User: How can an antibody hold a site made mostly of loops, where water-loving carboxylates lie beside greasy rings? The target is a eukaryotic iron-binding zinc finger CDGSH type domain-containing protein, and the binder is an antibody Fv.

Target: MESFKDPGQIFAYGAAFASLAYALYTKWQVCSLSAKINHTIQKDNAKVVHSFDMEDLGNNETFCRCWKSKKFPYCDGAHNKHNKETGDNIGPLIIKQKAA

Starting design: VH: EVQLLESGGGLVQPGGSLRLSCAASGFISPVSVLSWVRQAPGKGLEWVSSIGVGNGPIYYADSVKGRFTISRDNSKNTLYLQMNSLRAEDTAVYYCARRNIMHTIGGKGSVVWGQGTTVTVSS VL: QAVLTQPASLSASPGASASLTCTLRSGINVGDKSIYWYQQKPGSPPQYLLRYYSDSDKQQGSGVPSRFSGSKDASANAGILLISGLQSEDEADYYCMILRSYREVFGGGTKLTVL

Predicted structure:
Amino acid sequence: MESFKDPGQIFAYGAAFASLAYALYTKWQVCSLSAKINHTIQKDNAKVVHSFDMEDLGNNETFCRCWKSKKFPYCDGAHNKHNKETGDNIGPLIIKQKAA
Amino acid sequence: EVQLLESGGGLVQPGGSLRLSCAASGFISPVSVLSWVRQAPGKGLEWVSSIGVGNGPIYYADSVKGRFTISRDNSKNTLYLQMNSLRAEDTAVYYCARRNIMHTIGGKGSVVWGQGTTVTVSS
Amino acid sequence: QAVLTQPASLSASPGASASLTCTLRSGINVGDKSIYWYQQKPGSPPQYLLRYYSDSDKQQGSGVPSRFSGSKDASANAGILLISGLQSEDEADYYCMILRSYREVFGGGTKLTVL
Repeated sequence: MESFKDPGQIFAYGAAFASLAYALYTKWQVCSLSAKINHTIQKDNAKVVHSFDMEDLGNNETFCRCWKSKKFPYCDGAHNKHNKETGDNIGPLIIKQKAA
Repeated sequence: EVQLLESGGGLVQPGGSLRLSCAASGFISPVSVLSWVRQAPGKGLEWVSSIGVGNGPIYYADSVKGRFTISRDNSKNTLYLQMNSLRAEDTAVYYCARRNIMHTIGGKGSVVWGQGTTVTVSS
Repeated sequence: QAVLTQPASLSASPGASASLTCTLRSGINVGDKSIYWYQQKPGSPPQYLLRYYSDSDKQQGSGVPSRFSGSKDASANAGILLISGLQSEDEADYYCMILRSYREVFGGGTKLTVL
């Protein structure tokens, strides 16, 4: 092999390194973004905590566990879209009141 | 912040009917309860009825059950109280109130009151 | 027996503290209840002051000064509204409220006089 033509090998190795670095950067960026679960709800609070008095709940309450419901904290079915897009298996939290 | 304004009060004879309205200005969260609370002259506060905004559970005080009907018109952002078979003891100032049932730690303002509308039941 | 019992009246001096009690009926544990407090001045609607369930689960009403605070006295089975640094504008009727059997239950109210 003649080394005088090695500019093509140098470009090939450089392109492979750049592609690998970009792939590693992209993977790191995706992992960092996906670490958050709550993207939109009360982001001006240091911690989002919600509480209810039991007497304020109806007979059958269905609560969001995906953090994407437009009717948060109630379920609106947004978990279905989330599951289809991510392969996740999130469903709502259901609280039922025992009949009096 | 939501503001509440009651209307529809007046003088009515015993056995008569009256419909109160409570117009809300601003957003009412689905995690709210809307209530009617009355105050007879010189007396304390007495809860009358409530309705949940999200899933709509409705409750009545025993003294008004069967005679009063609470309802909402979501498109008009308005709460109603239909009062039938009125009695002298129903004479009071009627307030509407909104109570947020989802408590946010460190949050502000969970209850808002209207200005009241006066109902007088007299011969 | 009333569900909530409040003293009819209470007097205190300006700058002092007033401790308003809201005693729950036997059979209802104050530890299980959010206690709501309202202020009402003559000719005006009630105004929300605060809600107290525990030190980690409480809420101050918008614009309500921090000198108003809630607590509970478990031995007396009572909710407590503490008003420190009393001012003349604190003279009002004060109502407590709890939720019981899905109903809002009010106390009889306490008339606070600031002398």

Model: It has to cover nonpolar surface while compensating polar groups for the water they lose. All structures and binding effects discussed here are computed, not measured. Numbering runs sequentially along each chain, and each round edits the parent, the best design so far.

User: The start has no reliable pose, so the contacts of heavy Val31 in CDR-H1 are unknown. Could V31W cost the binder some grip?

Model: No, the predicted grip stays about the same. The larger side chain leaves the pose unresolved, and valine stays.

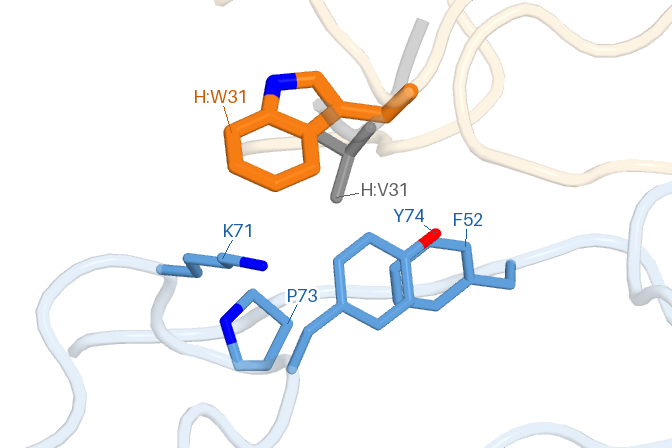
Heavy V31W, with the old side chain gray, the new one orange, and target Phe52, Lys71, Pro73 and Tyr74 blue. Here and below, any dashes link polar atoms that lie close in one sampled model; a bond that most other predictions lack is treated as absent in the text.

User: Light Leu99 in CDR-L3 also lacks known partners. Does the L99Y variant bind more tightly than the parent?

Model: No, predicted binding is weaker. Without a dependable pose, the cause is unclear.

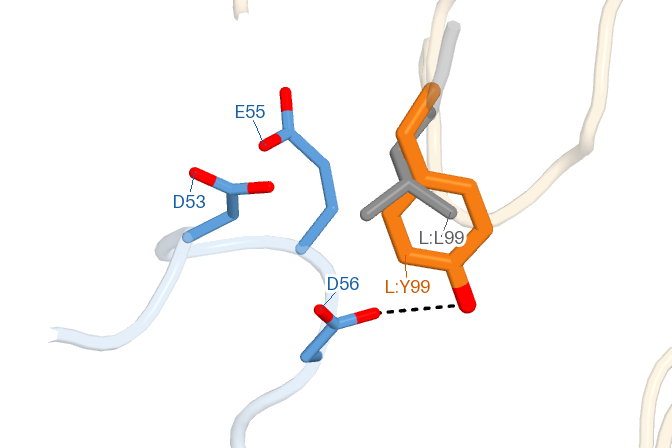
Light L99Y with target Asp53, Glu55 and Asp56.

User: What is the net effect of heavy H103T, at a CDR-H3 histidine whose contacts are likewise uncertain?

Model: A net loss in computed binding. The variant has no settled placement to explain it.

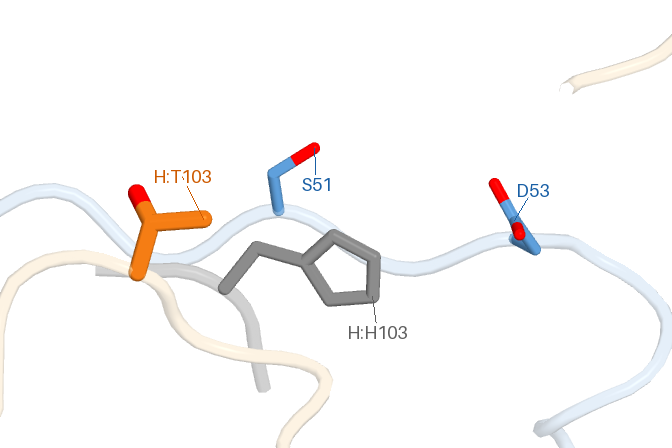
Heavy H103T with target Ser51 and Asp53.

User: Next door, heavy Met102 is equally unplaced. Does M102L retain less affinity than the parent?

Model: No, it is expected to retain about the same. Exchanging these hydrophobic side chains leaves the docking uncertain.

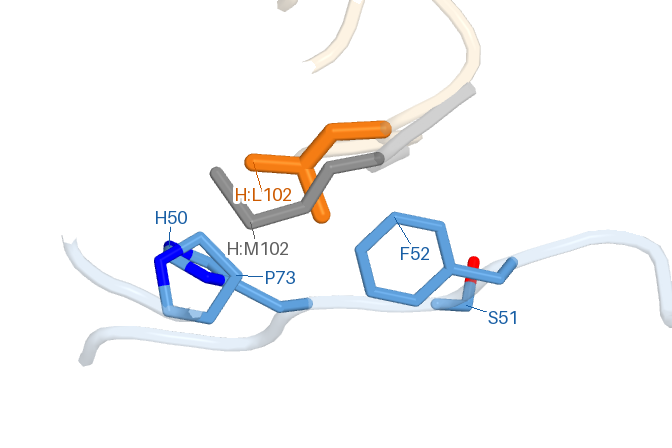
Heavy M102L with target His50, Ser51, Phe52 and Pro73.

User: Quick question, back at the unplaced light Leu99: does L99K improve binding?

Model: No, predicted binding stays about level. A pose does emerge, with the lysine forming salt bridges to target Asp53 and Asp56 and resting against the latter. The cost of desolvating those charges may offset their pairing. The start remains the parent.

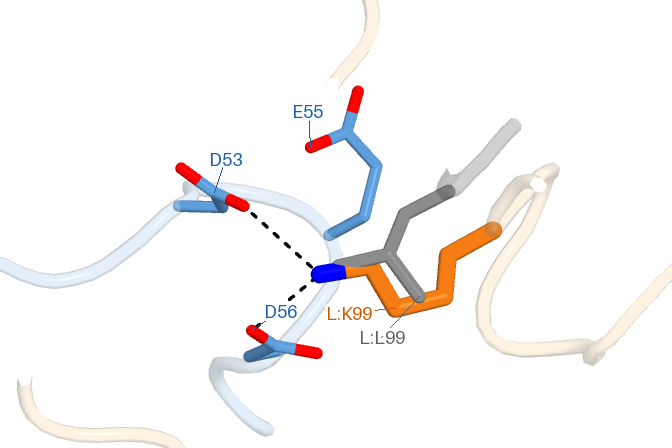
Light L99K with target Asp53, Glu55 and Asp56.

User: Light Tyr102 in CDR-L3 has no assignable contacts either. Could Y102K loosen the grip?

Model: No, the modelled grip tightens greatly, and this becomes the parent. Light Lys102 lies against target Glu55, hydrogen-bonds to it through its own backbone, and also bonds to the backbone of target Leu57. A flexible, positive side chain probably suits this acidic stretch better than a bulky ring.

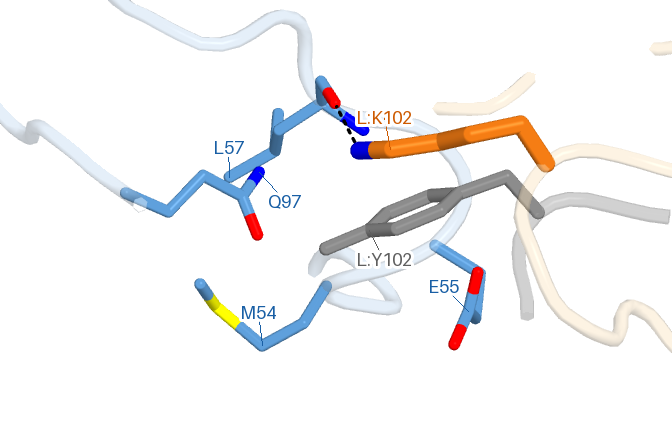
Light Y102K with target Met54, Glu55, Leu57 and Gln97.

User: In this parent, heavy Gly54 in CDR-H2 only grazes target Tyr74. Does G54Y bind more tightly?

Model: Yes, it is predicted to, and the edit is carried forward. The new ring packs against target Tyr74, plausibly covering surface that glycine leaves exposed.

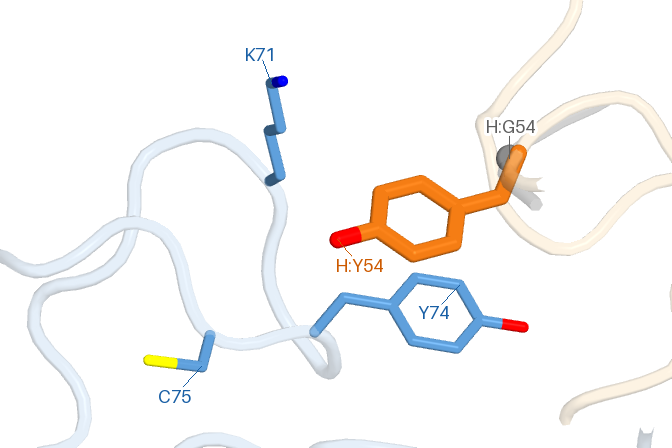
Heavy G54Y with target Lys71, Tyr74 and Cys75.

User: Heavy Arg99 in CDR-H3 forms a salt bridge with target Asp56. What is the net effect of R99Y?

Model: A large predicted loss. The complex no longer has a reliable pose, suggesting that the charge pair, which tyrosine cannot supply, is an anchor.

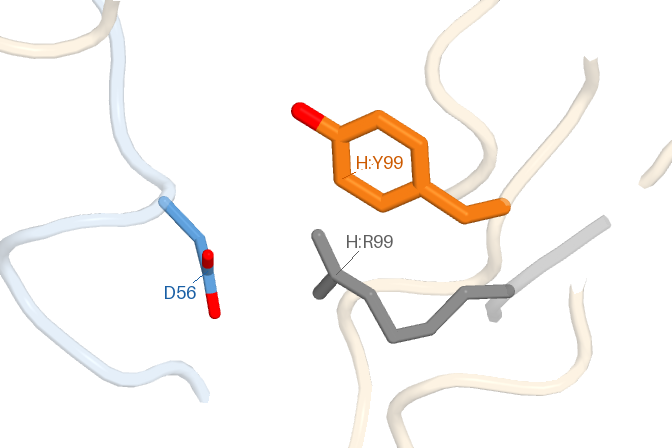
Heavy R99Y with target Asp56.

User: Light Tyr53 in CDR-L2 just brushes target Asp53. Does Y53H retain less affinity?

Model: No, computed affinity is similar. Histidine makes equally marginal contact, and a hydrogen bond from heavy Asn55 to target Glu61 disappears without evident cost. The parent stands.

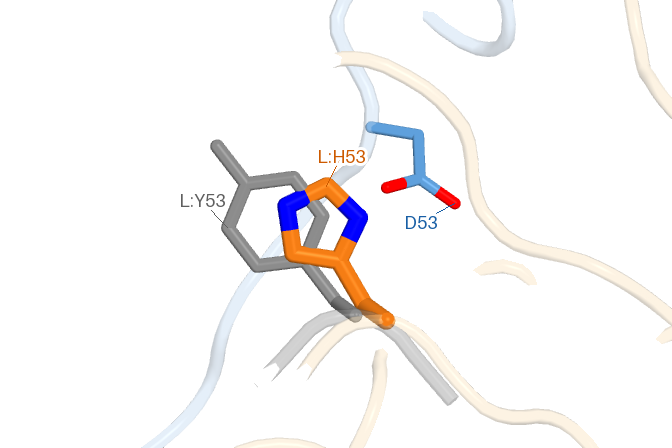
Light Y53H with target Asp53.

User: Heavy Pro57 in CDR-H2 has no consistent contact with the target. Does P57N make binding better?

Model: Yes, predicted binding goes up, and the edit joins the parent. Asparagine only skims target Gly58, so contacts hardly explain the gain. Replacing proline may let the loop settle more comfortably.

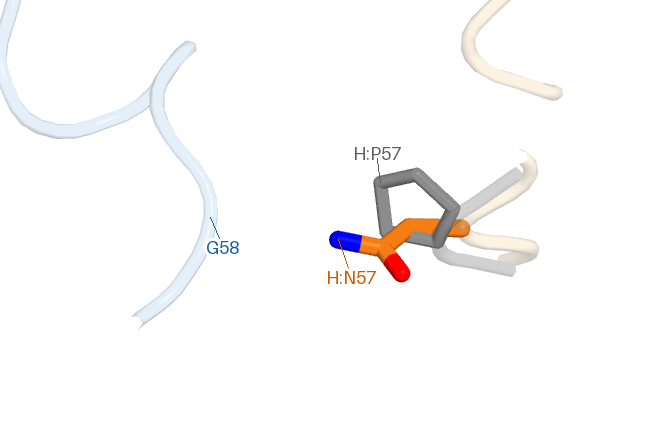
Heavy P57N with target Gly58.

User: Heavy Ile101 in CDR-H3 sits against target Phe52 and Asp56. Could I101L cost some grip?

Model: Yes, the modelled grip loosens sharply, and the pose becomes uncertain. Leucine is the same size but branches farther from the backbone, so shape seems to matter beyond hydrophobicity.

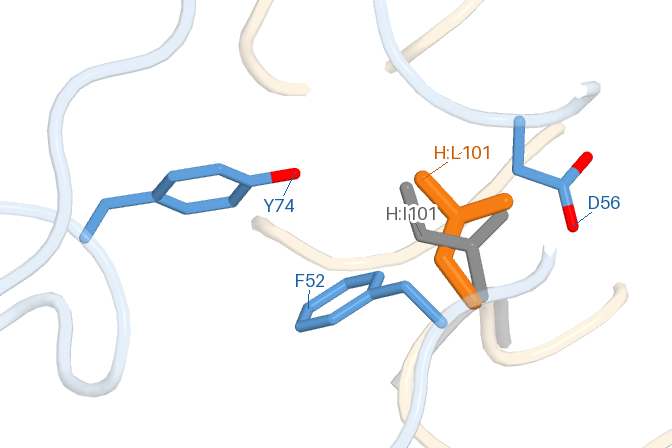
Heavy I101L with target Phe52, Asp56 and Tyr74.

User: Starting from that same isoleucine and its contacts, does heavy I101Y bind more tightly?

Model: No, predicted binding is essentially unchanged. Tyrosine keeps both packing partners and adds a hydrogen bond to target Tyr74, while heavy Asn55 loses its bond to target Glu61. These changes may cancel, and isoleucine stays.

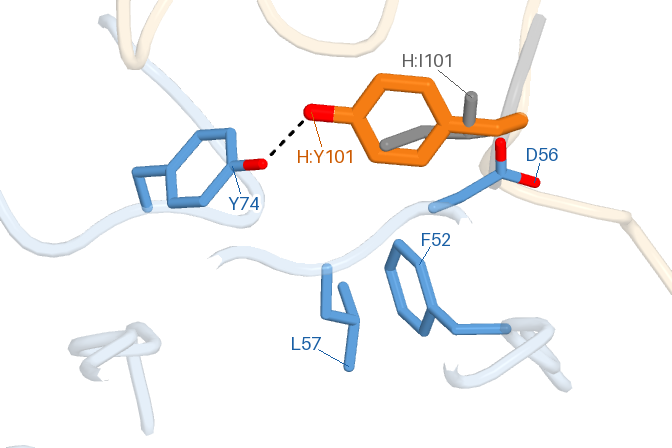
Heavy I101Y with target Phe52, Asp56, Leu57 and Tyr74.

User: Heavy Val31 now rests on target Pro73 and Tyr74. What is the net effect of V31M?

Model: A large loss in computed binding. Methionine keeps only target Pro73, and heavy Pro30 also loses its contact with target Tyr74. Compact valine probably seats this loop well. Tryptophan's neutral result comes from a parent with no defined fit to disturb.

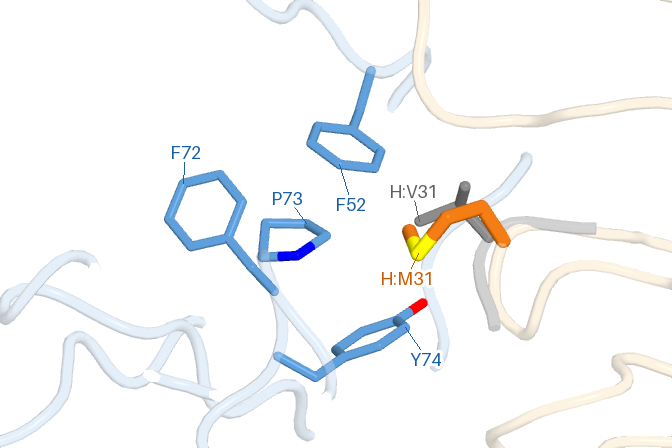
Heavy V31M with target Phe52, Phe72, Pro73 and Tyr74.

User: Light Ser101 in CDR-L3 hydrogen-bonds through its backbone to target Glu55. Does S101K retain less affinity?

Model: No, expected affinity is about the same. The bond survives, as suits a backbone interaction. Heavy Tyr54 gains a hydrogen bond to the backbone of target Cys75 without clear benefit, so the edit is not kept.

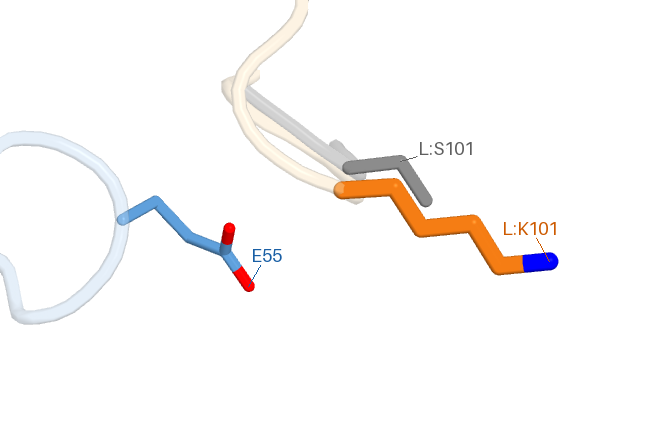
Light S101K with target Glu55.

User: Returning to heavy Ile101, against target Phe52 and Asp56, does I101W improve binding?

Model: No, it is predicted to bind far worse. Tryptophan keeps those partners, reaches target Leu57, Phe63 and Tyr74, and hydrogen-bonds to the last, while heavy Tyr54 meets target Lys71. However, heavy Val31 leaves target Tyr74, heavy Met102 leaves target Phe52, and light Arg51 loses its salt bridge to target Asp53. The double ring may displace neighbours that tyrosine leaves in place.

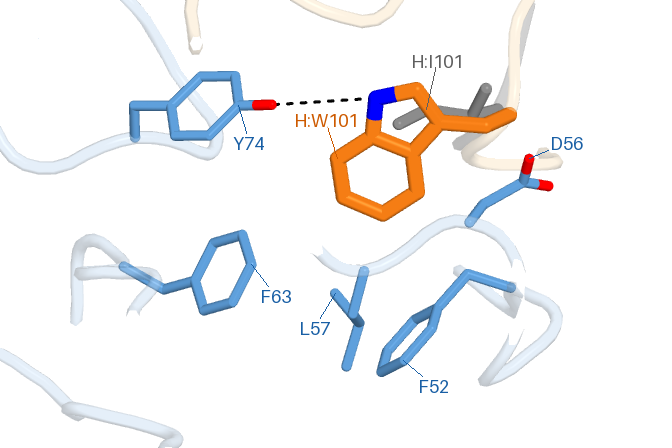
Heavy I101W with target Phe52, Asp56, Leu57, Phe63 and Tyr74.

User: Heavy His103 now lies against target Ser51, pairs with it backbone to backbone, and hydrogen-bonds to target Asp53. Could H103Y cost some grip?

Model: Yes, the predicted grip loosens. Tyrosine preserves the contacts with target Ser51 but drops the bond to target Asp53, probably because its hydroxyl cannot sit where histidine's nitrogen does.

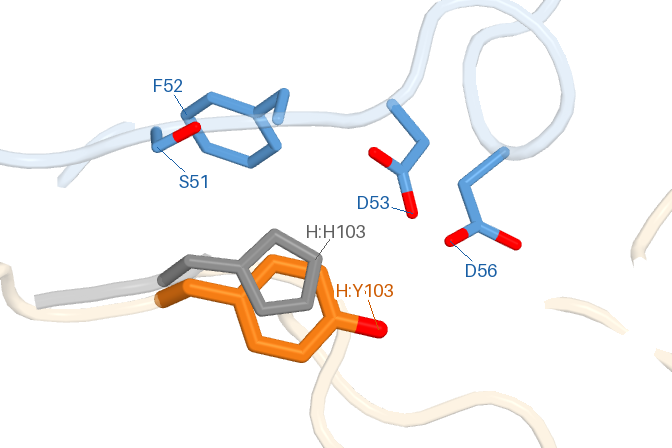
Heavy H103Y with target Ser51, Phe52, Asp53 and Asp56.

User: Does heavy H103R, replacing that same partner of target Ser51 and Asp53, bind more tightly than the parent?

Model: No, modelled binding is far weaker. Arginine holds target Ser51, touches target Phe52 and forms a salt bridge with target Asp53, and heavy Tyr54 gains contacts too. But light Arg51 loses its own bridge to that aspartate, heavy Ile105 loses its backbone bond to target Val49, and heavy Thr104 trades a hydrogen bond to target Gln42 for packing. The new charge pair appears to disrupt an existing network.

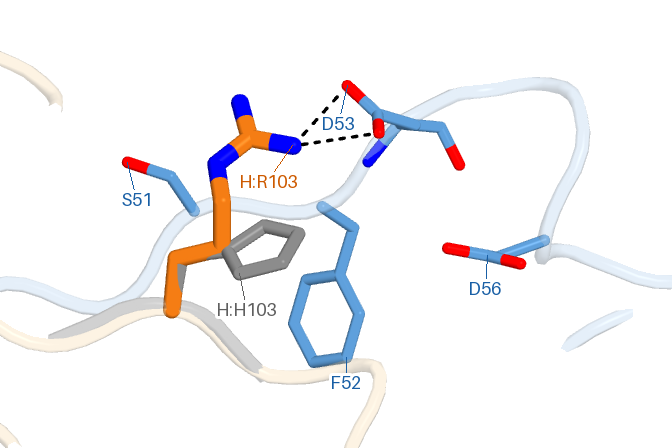
Heavy H103R with target Ser51, Phe52, Asp53 and Asp56.

User: Light Arg100 in CDR-L3 makes only glancing contact with target Glu55. What is the net effect of R100M?

Model: No appreciable effect is predicted. Methionine is just as peripheral, suggesting that this charge contributes little. The parent is unchanged.

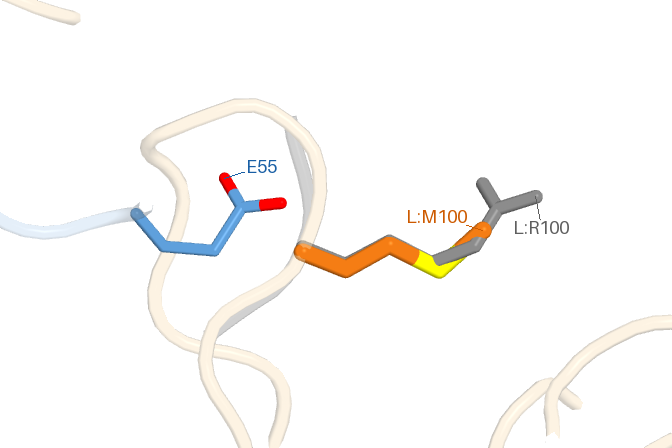
Light R100M with target Glu55.

User: Which design ranks best overall?

Model: The one combining light Y102K with heavy G54Y/P57N. It is predicted to bind far better than the start, with moderate confidence in its modelled interface.

Final design: VH: EVQLLESGGGLVQPGGSLRLSCAASGFISPVSVLSWVRQAPGKGLEWVSSIGVYNGNIYYADSVKGRFTISRDNSKNTLYLQMNSLRAEDTAVYYCARRNIMHTIGGKGSVVWGQGTTVTVSS VL: QAVLTQPASLSASPGASASLTCTLRSGINVGDKSIYWYQQKPGSPPQYLLRYYSDSDKQQGSGVPSRFSGSKDASANAGILLISGLQSEDEADYYCMILRSKREVFGGGTKLTVL

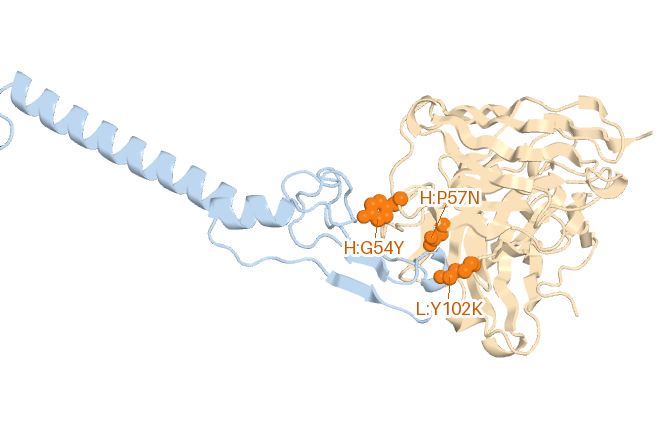
The whole final complex, with the target pale blue, the binder pale orange and side chains that differ from the start as orange spheres.

User: What does this target want from a binder?

Model: The predictions favor well-placed positive and polar groups around its acidic stretch. Heavy Arg99 pairs with target Asp56, light framework Arg51 with target Asp53, and light Lys33 with target Glu55, while light Lys102 hydrogen-bonds to target Glu55 and Leu57.

They also favor fitted hydrophobic packing: heavy Pro30, Val31 and Tyr54 around target Tyr74, and heavy Ile101 and Met102 against target Phe52, with tyrosine tolerated at heavy 101. Heavy His103 and Ile105 pair with the backbone of target Ser51 and Val49, and histidine outranks every replacement tried. Asparagine is preferred to proline at heavy 57.

They disfavor tyrosine at heavy or light 99, methionine at heavy 31, and leucine or tryptophan at heavy 101. Above all, they argue against adding contacts at one position at the expense of the salt bridges, backbone bonds and packing around it.